# Computed minibinder mutants against UPF0235 protein DCG48_13125

The target is UPF0235 protein DCG48_13125, from Alphaproteobacteria.

Target sequence: MAGPFAPTAGGLSVRLRLTPGGRANRIEGVIPDADGGRVLKAQVTAAPEKGKANQALVKMLAKEWGIAKSGIEVVQGQTARNKTLLIRGDGAALAEAMTNWCKTKGWSFND

Starting minibinder, 63 residues: SEEIERLEARIRVLSRIRDILRDMNRKGDTRYLSEKEINEALFIVDMAIIRARRAIEEERARQ

Here is the predicted structure of the unmutated complex.
């Protein structure tokens, strides 16, 4: 089953489920999604309106991964909880880095 | 440019460090670093290389 990270021509596609209006800004793990794939689960305190939750999400991920916010874009699901992000760059290199990052967290998205 | 050359040298050093870590990982060699520490180090080095390459792209776009 596919994990949340897929290399693309423009970089790395990241599938994610976002909970706005939560208690904390947190990246919570990798969870199964309704279509049998896996998604990264995250929570932000920001309200969902006017793109505030998306902005908080991108800021949190940029800090976690040590890259500029401008390198992360919400490309699908701007107003939905299920989102697709693009991390600009070398998709294969980014995918390997994200695999190692998940290993440091104890998160599995294969098998 | 001097900035690009510095960034390229940084990538060269980081790549050598990454090769050592990959070798330890492949061999299951946890005498000095735990499996978790090797994965943490690999993530740090991978992202440092990605950032340096991005900085080179940005510098070339200015020139």
């Amino acid at each position: 089953m596919a994990g949340p990270f897929a290399p693309t021509a423009g970089g790395l596609s990241v599938r994610l489920r976002l909970t706005p209006g939560g208690r904390a800004n947190r990246i919570e793990g990798v969870i199964p999604d309704a279509d049998g794939g896996r998604v990264l689960k995250a929570q932000v305190t920001a309200a969902p309106e006017k793109g505030k939750a998306n902005q908080a999400l991108v800021k949190m991920l940029a800090k976690e991964w040590g890259i500029a916010k401008s390198g992360i874009e919400v490309v699908q699901g701007q107003t939905a909880r299920n989102k697709t992000l693009l991390i600009r760059g070398d998709g294969a290199a980014l995918a390997e880095a994200m695999t190692n990052w998940c290993k440091t967290k104890g998160w599995s998205f294969n098998d | 440019s001097e900035e690009i050359e510095r960034l390229e040298a940084r990538i060269r050093v980081l790549s050598r460090i990454r090769d050592i870590l990959r070798d330890m990982n492949r061999k299951g060699d946890t005498r000095y670093l735990s499996e978790k520490e090797i994965n943490e180090a690999l993530f740090i080095v991978d992202m440092a290389i990605i950032r340096a390459r991005r900085a080179i792209e940005e510098e070339r776009a200015r020139q």

Every structure, contact and verdict on binding below is computed, and no experiment stands behind any of them.

1. The first mutant is I50A, on binder helix 2. Flag on I50A: possible affinity loss, and a large one by prediction. In the starting design, I50 packs against target residues A93 and L94. A50 keeps only L94, although the neighboring M47 picks up L94 and A97. The hydrogen bond from the R54 side chain to the backbone of target R88 also goes. The likely reason is size: alanine is too small to fill the space isoleucine occupied. The starting design remains the running best.

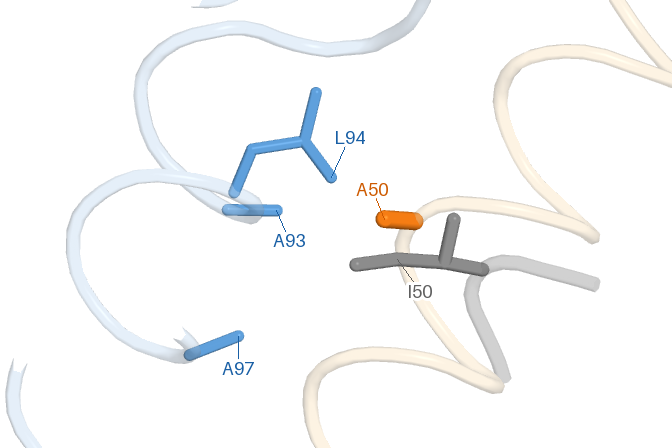
Close-up of I50A, with the old side chain gray, the new one orange and target residues A93, L94 and A97 blue. The close-ups each come from a single predicted structure, whose polar contacts are dashed; the description keeps to bonds found in a majority of the models.

2. The next mutant is D46L, one helical turn before I50. For the D46L variant, the predicted binding affinity improves. D46 packs on target A97 and hydrogen-bonds to N100, but it also sits near E96, another negative charge. L46 gives up the hydrogen bond and packs on E96 and A97, while M47 now reaches A97 as well. Removing the clash of like charges probably matters more than the lost hydrogen bond. L46 is carried forward in the running best.

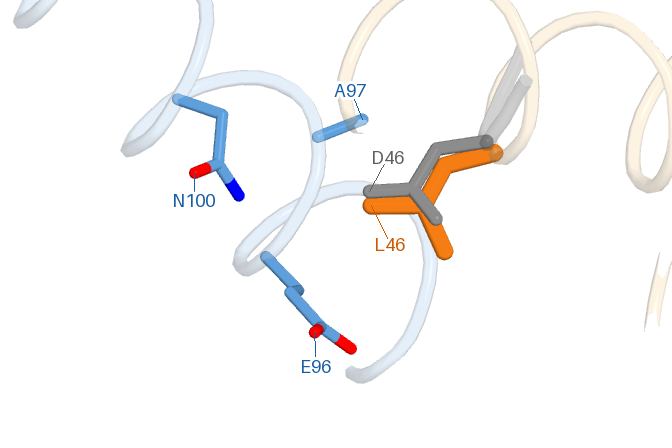
Close-up of D46L beside target residues E96, A97 and N100.

3. L46E puts an acid back at the same position, this time with a longer side chain. The L46E change is predicted to hurt binding. On paper E46 has plenty of contacts: it still touches E96 and A97, and its side chain hydrogen-bonds to N100 and to the backbone of A97. But it again places a negative charge close to E96, as D46 did. That repulsion, plus the loss of a greasy side chain, is a plausible reason the added hydrogen bonds don't pay off. The running best keeps L46.

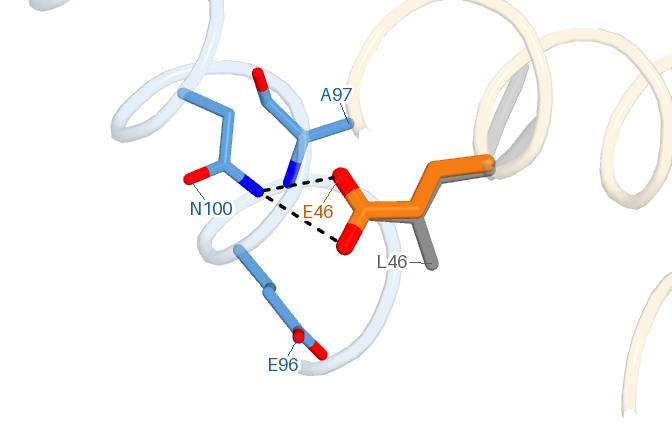
Close-up of L46E beside target residues E96, A97 and N100.

4. This mutant carries two mutations, N39K and F43I, both on helix 2. It would seem from the prediction that N39K with F43I leaves affinity for the target far lower. In the running best, N39 lies against target K103, and F43 packs among W65, A97, N100 and W101. In the mutant, neither new side chain is placed reliably enough to read its contacts. K39 would bring a positive charge toward K103, and I43 lacks the aromatic ring of phenylalanine, so either could be at fault. The pair can't be separated here, and neither mutation is kept.

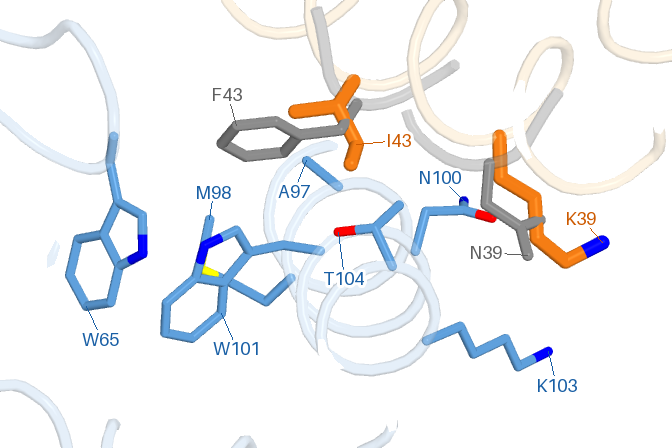
Close-up of N39K and F43I near target residues W65, A97, N100, W101 and K103.

5. N39E tests position 39 alone. Flag on N39E: possible no-op for affinity, as the model sees it. Both N39 and E39 pack on target K103. An acid next to a lysine sounds attractive, but the model shows no salt bridge between them, which may be why the charge brings no visible benefit. N39 stays in the running best.

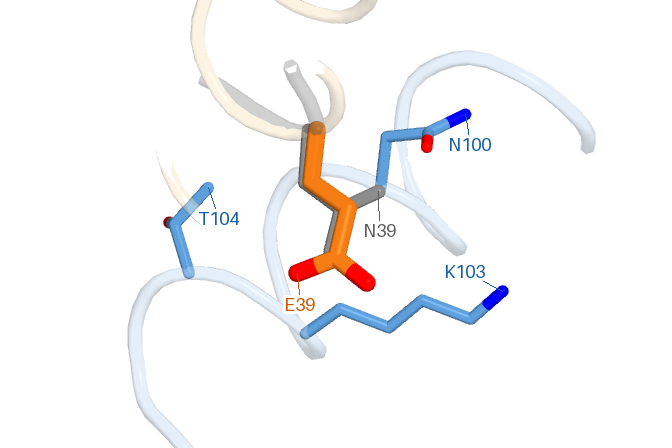
Close-up of N39E beside target residues N100, K103 and T104.

6. Here N39H is combined with M47F. For the N39H and M47F variant, the predicted binding affinity declines. H39 still packs on K103 and adds a hydrogen bond to N100. At position 47, methionine touches W65, L94 and A97; phenylalanine keeps W65 and A97, drops L94, and gains I67 and M98. Elsewhere, F43 loses A97 and R53 loses its salt bridge with D90. The bulkier ring at 47 may be crowding F43, though the two mutations were not tried apart. The running best is unchanged.

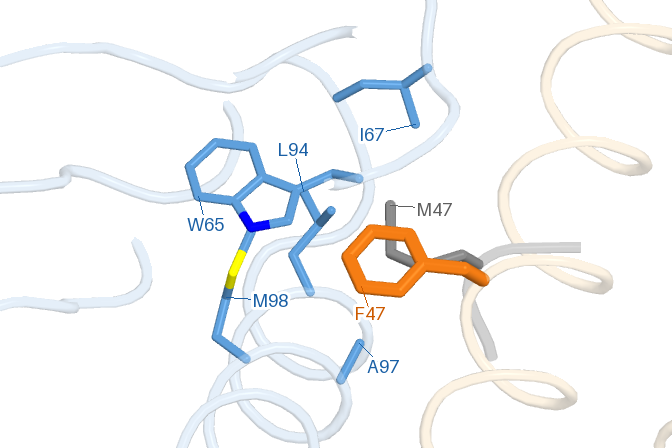
Close-up of M47F beside target residues W65, I67, L94, A97 and M98.

7. M47E places a charge at position 47. The M47E change is predicted to hurt binding badly. M47 sits against W65, L94 and A97, a mostly nonpolar patch of the target. The model gives no dependable position for E47, so its new contacts can't be read. The simplest inference is that a negative charge is poorly suited to greasy surroundings that methionine fills well. M47 stays.

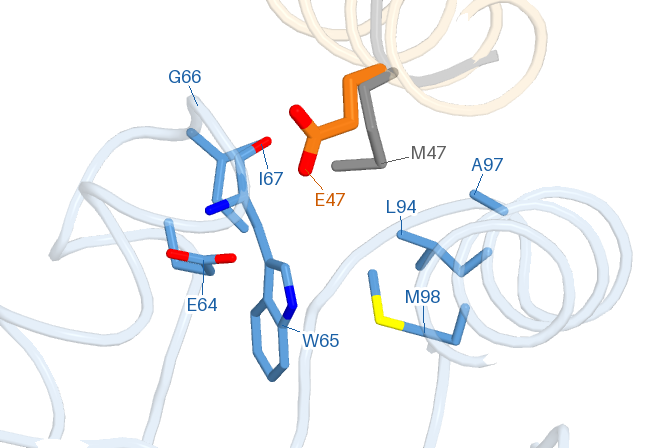
Close-up of M47E, laid onto the earlier design's pose, near target residues W65, L94, A97 and M98.

8. N39Y returns to position 39 with a large aromatic side chain. It would seem from the prediction that N39Y leaves affinity for the target higher. The listed partner doesn't change: Y39 packs on K103, just as N39 did. The contacts alone therefore don't explain the gain, but a tyrosine offers much more surface to lie along the lysine, which is a reasonable guess. Y39 joins L46 in the running best.

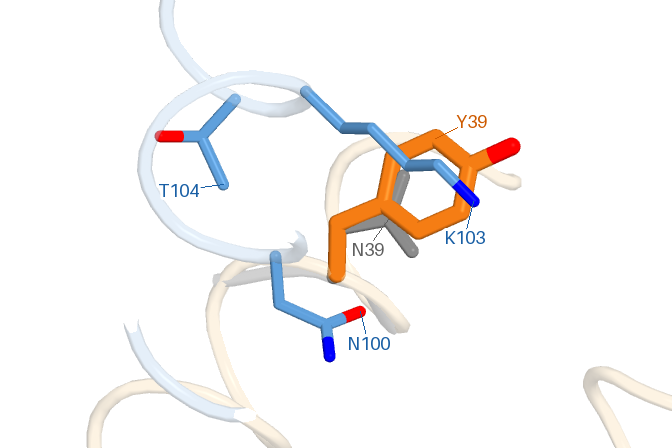
Close-up of N39Y beside target residues N100, K103 and T104.

9. E40N changes the residue next door. Flag on E40N: possible no-op for affinity, by prediction. E40 packs on target T104. N40 does the same, and the binder's own backbone at this position also hydrogen-bonds to T104. Since that bond comes from the backbone, it says little about the side chain, and the loss of a negative charge appears to cost nothing here. E40 stays in the running best.

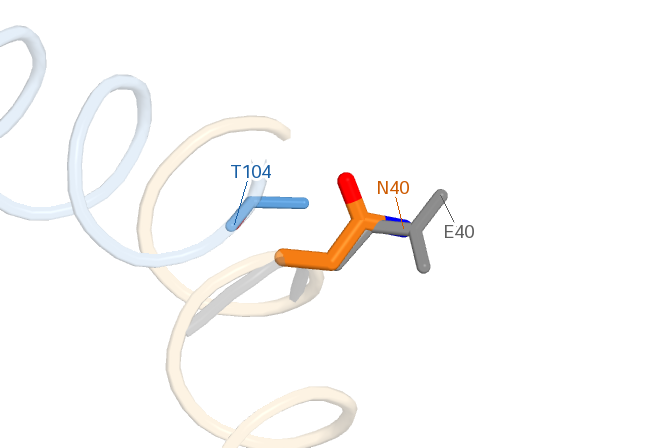
Close-up of E40N beside target residue T104.

10. Y39Q and M47F are made together. For the Y39Q and M47F variant, the predicted binding affinity declines sharply. Q39 still touches K103. F47 keeps W65, A97 and M98 but loses L94. F43 shifts too, giving up W65 and A97 and gaining T104, and K36 loses T104. As in the earlier mutant with M47F, F43 comes away from A97, which again fits a bulky ring disturbing its neighbor. The loss of Y39 may contribute as well, and this mutant can't say how much. Y39 and M47 both stay.

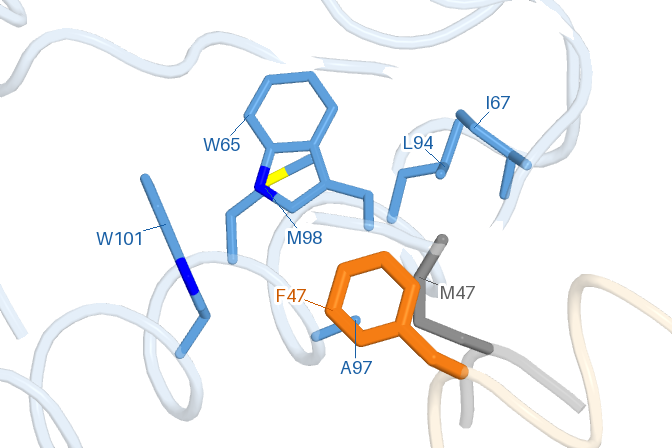
Close-up of M47F beside target residues W65, L94, A97, M98 and W101.

11. R53V and R54D remove two arginines at once. The R53V and R54D change is predicted to be neutral for binding. R53 forms a salt bridge with target D90, while R54 packs on I67 and hydrogen-bonds to the backbone of R88. Neither V53 nor D54 holds a lasting contact with the target. Charged contacts like these may be worth little if they sit exposed to water, although two opposing effects could also cancel. The running best keeps both arginines.

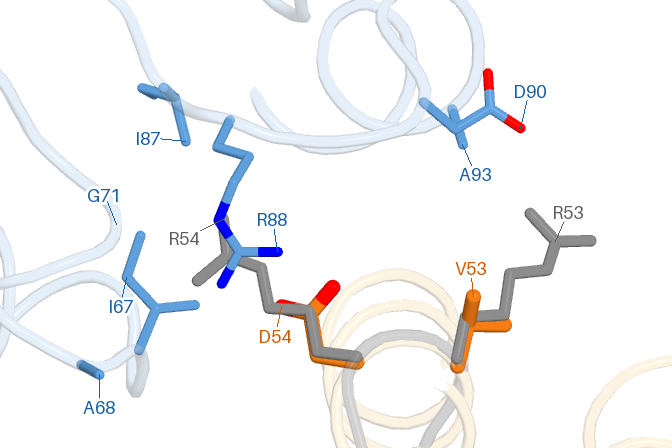
Close-up of R53V and R54D near target residues I67, R88 and D90.

12. K36R swaps one positive side chain for another near the start of helix 2. It would seem from the prediction that K36R leaves affinity for the target where it was. K36 packs on T104, and R36 makes only marginal contact with it. Farther along the helix, binder E57 gains a salt bridge with target R88. Keeping the charge and roughly the same size makes a small effect unsurprising. K36 stays.

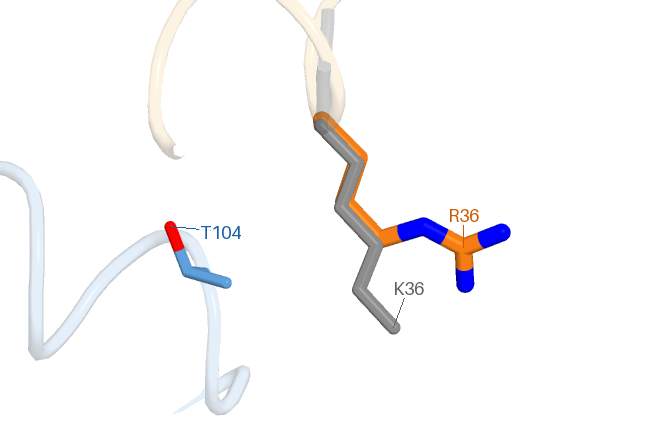
Close-up of K36R beside target residue T104.

13. R53T tests position 53 by itself. Flag on R53T: possible no-op for affinity, again only a prediction. The salt bridge between R53 and D90 disappears, and T53 makes no stable contact in its place. This suggests that the salt bridge adds little, in line with the double mutant that also removed it. R53 remains in the running best.

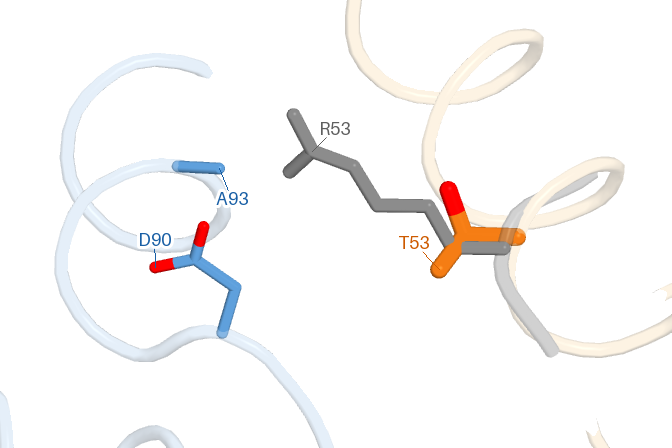
Close-up of R53T beside target residues D90 and A93.

14. I50H and R54M are made together, on the same stretch of helix 2. For the I50H and R54M variant, the predicted binding affinity improves. H50 keeps L94 but loses A93. M54 gives up I67 and the hydrogen bond to the R88 backbone, and packs on R88 instead. E57 also forms a salt bridge with R88. Histidine has more bulk than the alanine tried earlier at position 50, which may help it keep its place, but the contacts don't show which mutation brings the gain. Both H50 and M54 enter the running best.

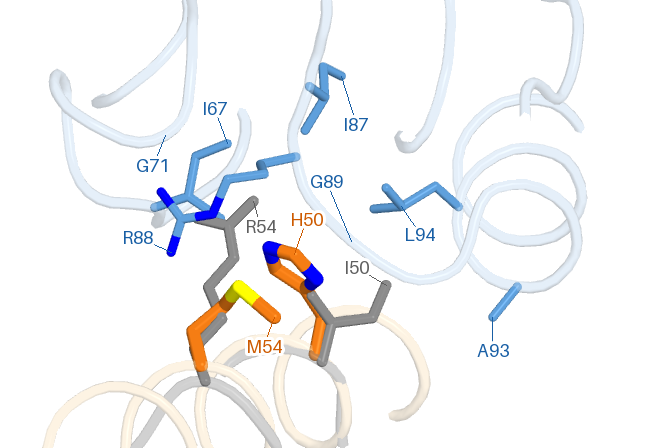
Close-up of I50H and R54M near target residues I67, R88, A93 and L94.

15. F43Q replaces the central phenylalanine with a polar side chain. The F43Q change is predicted to hurt binding. F43 packs on W65, A97, N100 and W101, whereas Q43 reaches only N100 and W101. Contacts with T104 from K36 and from the backbone of E40 are lost too. Glutamine has no aromatic ring to set against the tryptophans, the likeliest reason for the drop. F43 stays.

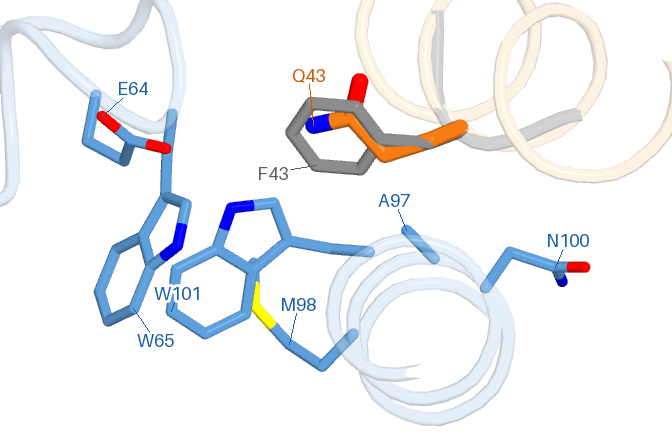
Close-up of F43Q beside target residues W65, A97, N100 and W101.

16. F43Q appears again, now with Y39L. It would seem from the prediction that Y39L with F43Q leaves affinity for the target lower. Q43 this time hydrogen-bonds to N100 and to the backbone of A97 and W101, and still packs on W101. L39 packs on K103, and its backbone hydrogen-bonds to N100. Even so, M47 loses L94 and the T104 contacts go again. The new hydrogen bonds seem not to make up for the missing ring at 43; the part played by L39 is unknown. The running best is unchanged.

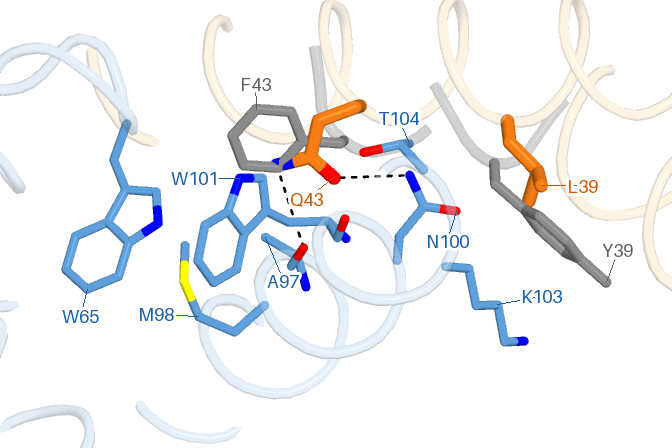
Close-up of Y39L and F43Q near target residues A97, N100, W101 and K103.

17. E57S removes the acid near the end of the interface. Flag on E57S: possible no-op for affinity, in the model's view. E57 forms a salt bridge with target R88, and S57 has no lasting contact. As with R53, losing a single salt bridge at this edge appears to cost little. E57 stays.

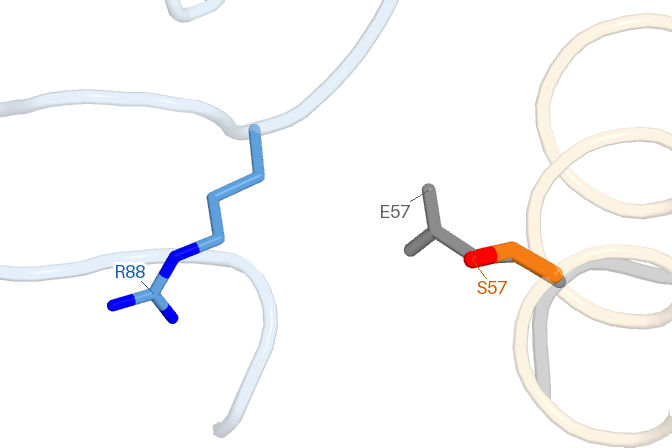
Close-up of E57S beside target residue R88.

The overall best is the mutant from trial 14, which carries N39Y, D46L, I50H and R54M and is predicted to bind far better than the starting design.

Final binder sequence: SEEIERLEARIRVLSRIRDILRDMNRKGDTRYLSEKEIYEALFIVLMAIHRARMAIEEERARQ

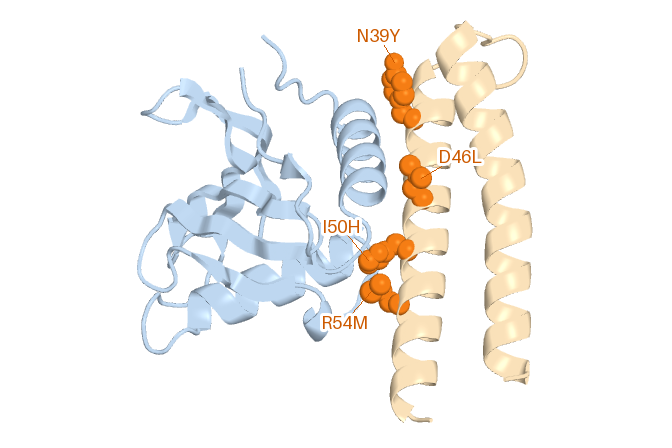
The whole final complex, target pale blue and binder pale orange, with the side chains that differ from the start shown as orange spheres.

What this target wants from a binder, as far as the predictions go, is a helix with a greasy, well-fitted face. Positions 43 and 47 carry its center. Position 43 favors phenylalanine against W65, A97, N100 and W101: glutamine is worse even when it gains hydrogen bonds, and isoleucine fails in a pair that leaves its own share open. Position 47 favors methionine. Glutamate is strongly disfavored there, and phenylalanine does poorly in both pairs that include it, though never tested alone.

Position 46 favors leucine, and acids should be avoided because target E96 is close. Position 50 needs more than alanine; isoleucine serves, and histidine is acceptable at least alongside M54. Position 39, facing K103, favors tyrosine over asparagine, while glutamate brings no gain.

The edges are more forgiving. Changes at 36, 40, 53 and 57 are predicted to make little difference, even when a salt bridge is lost. Design effort is therefore better spent on the fit of the nonpolar center than on adding charged contacts around it.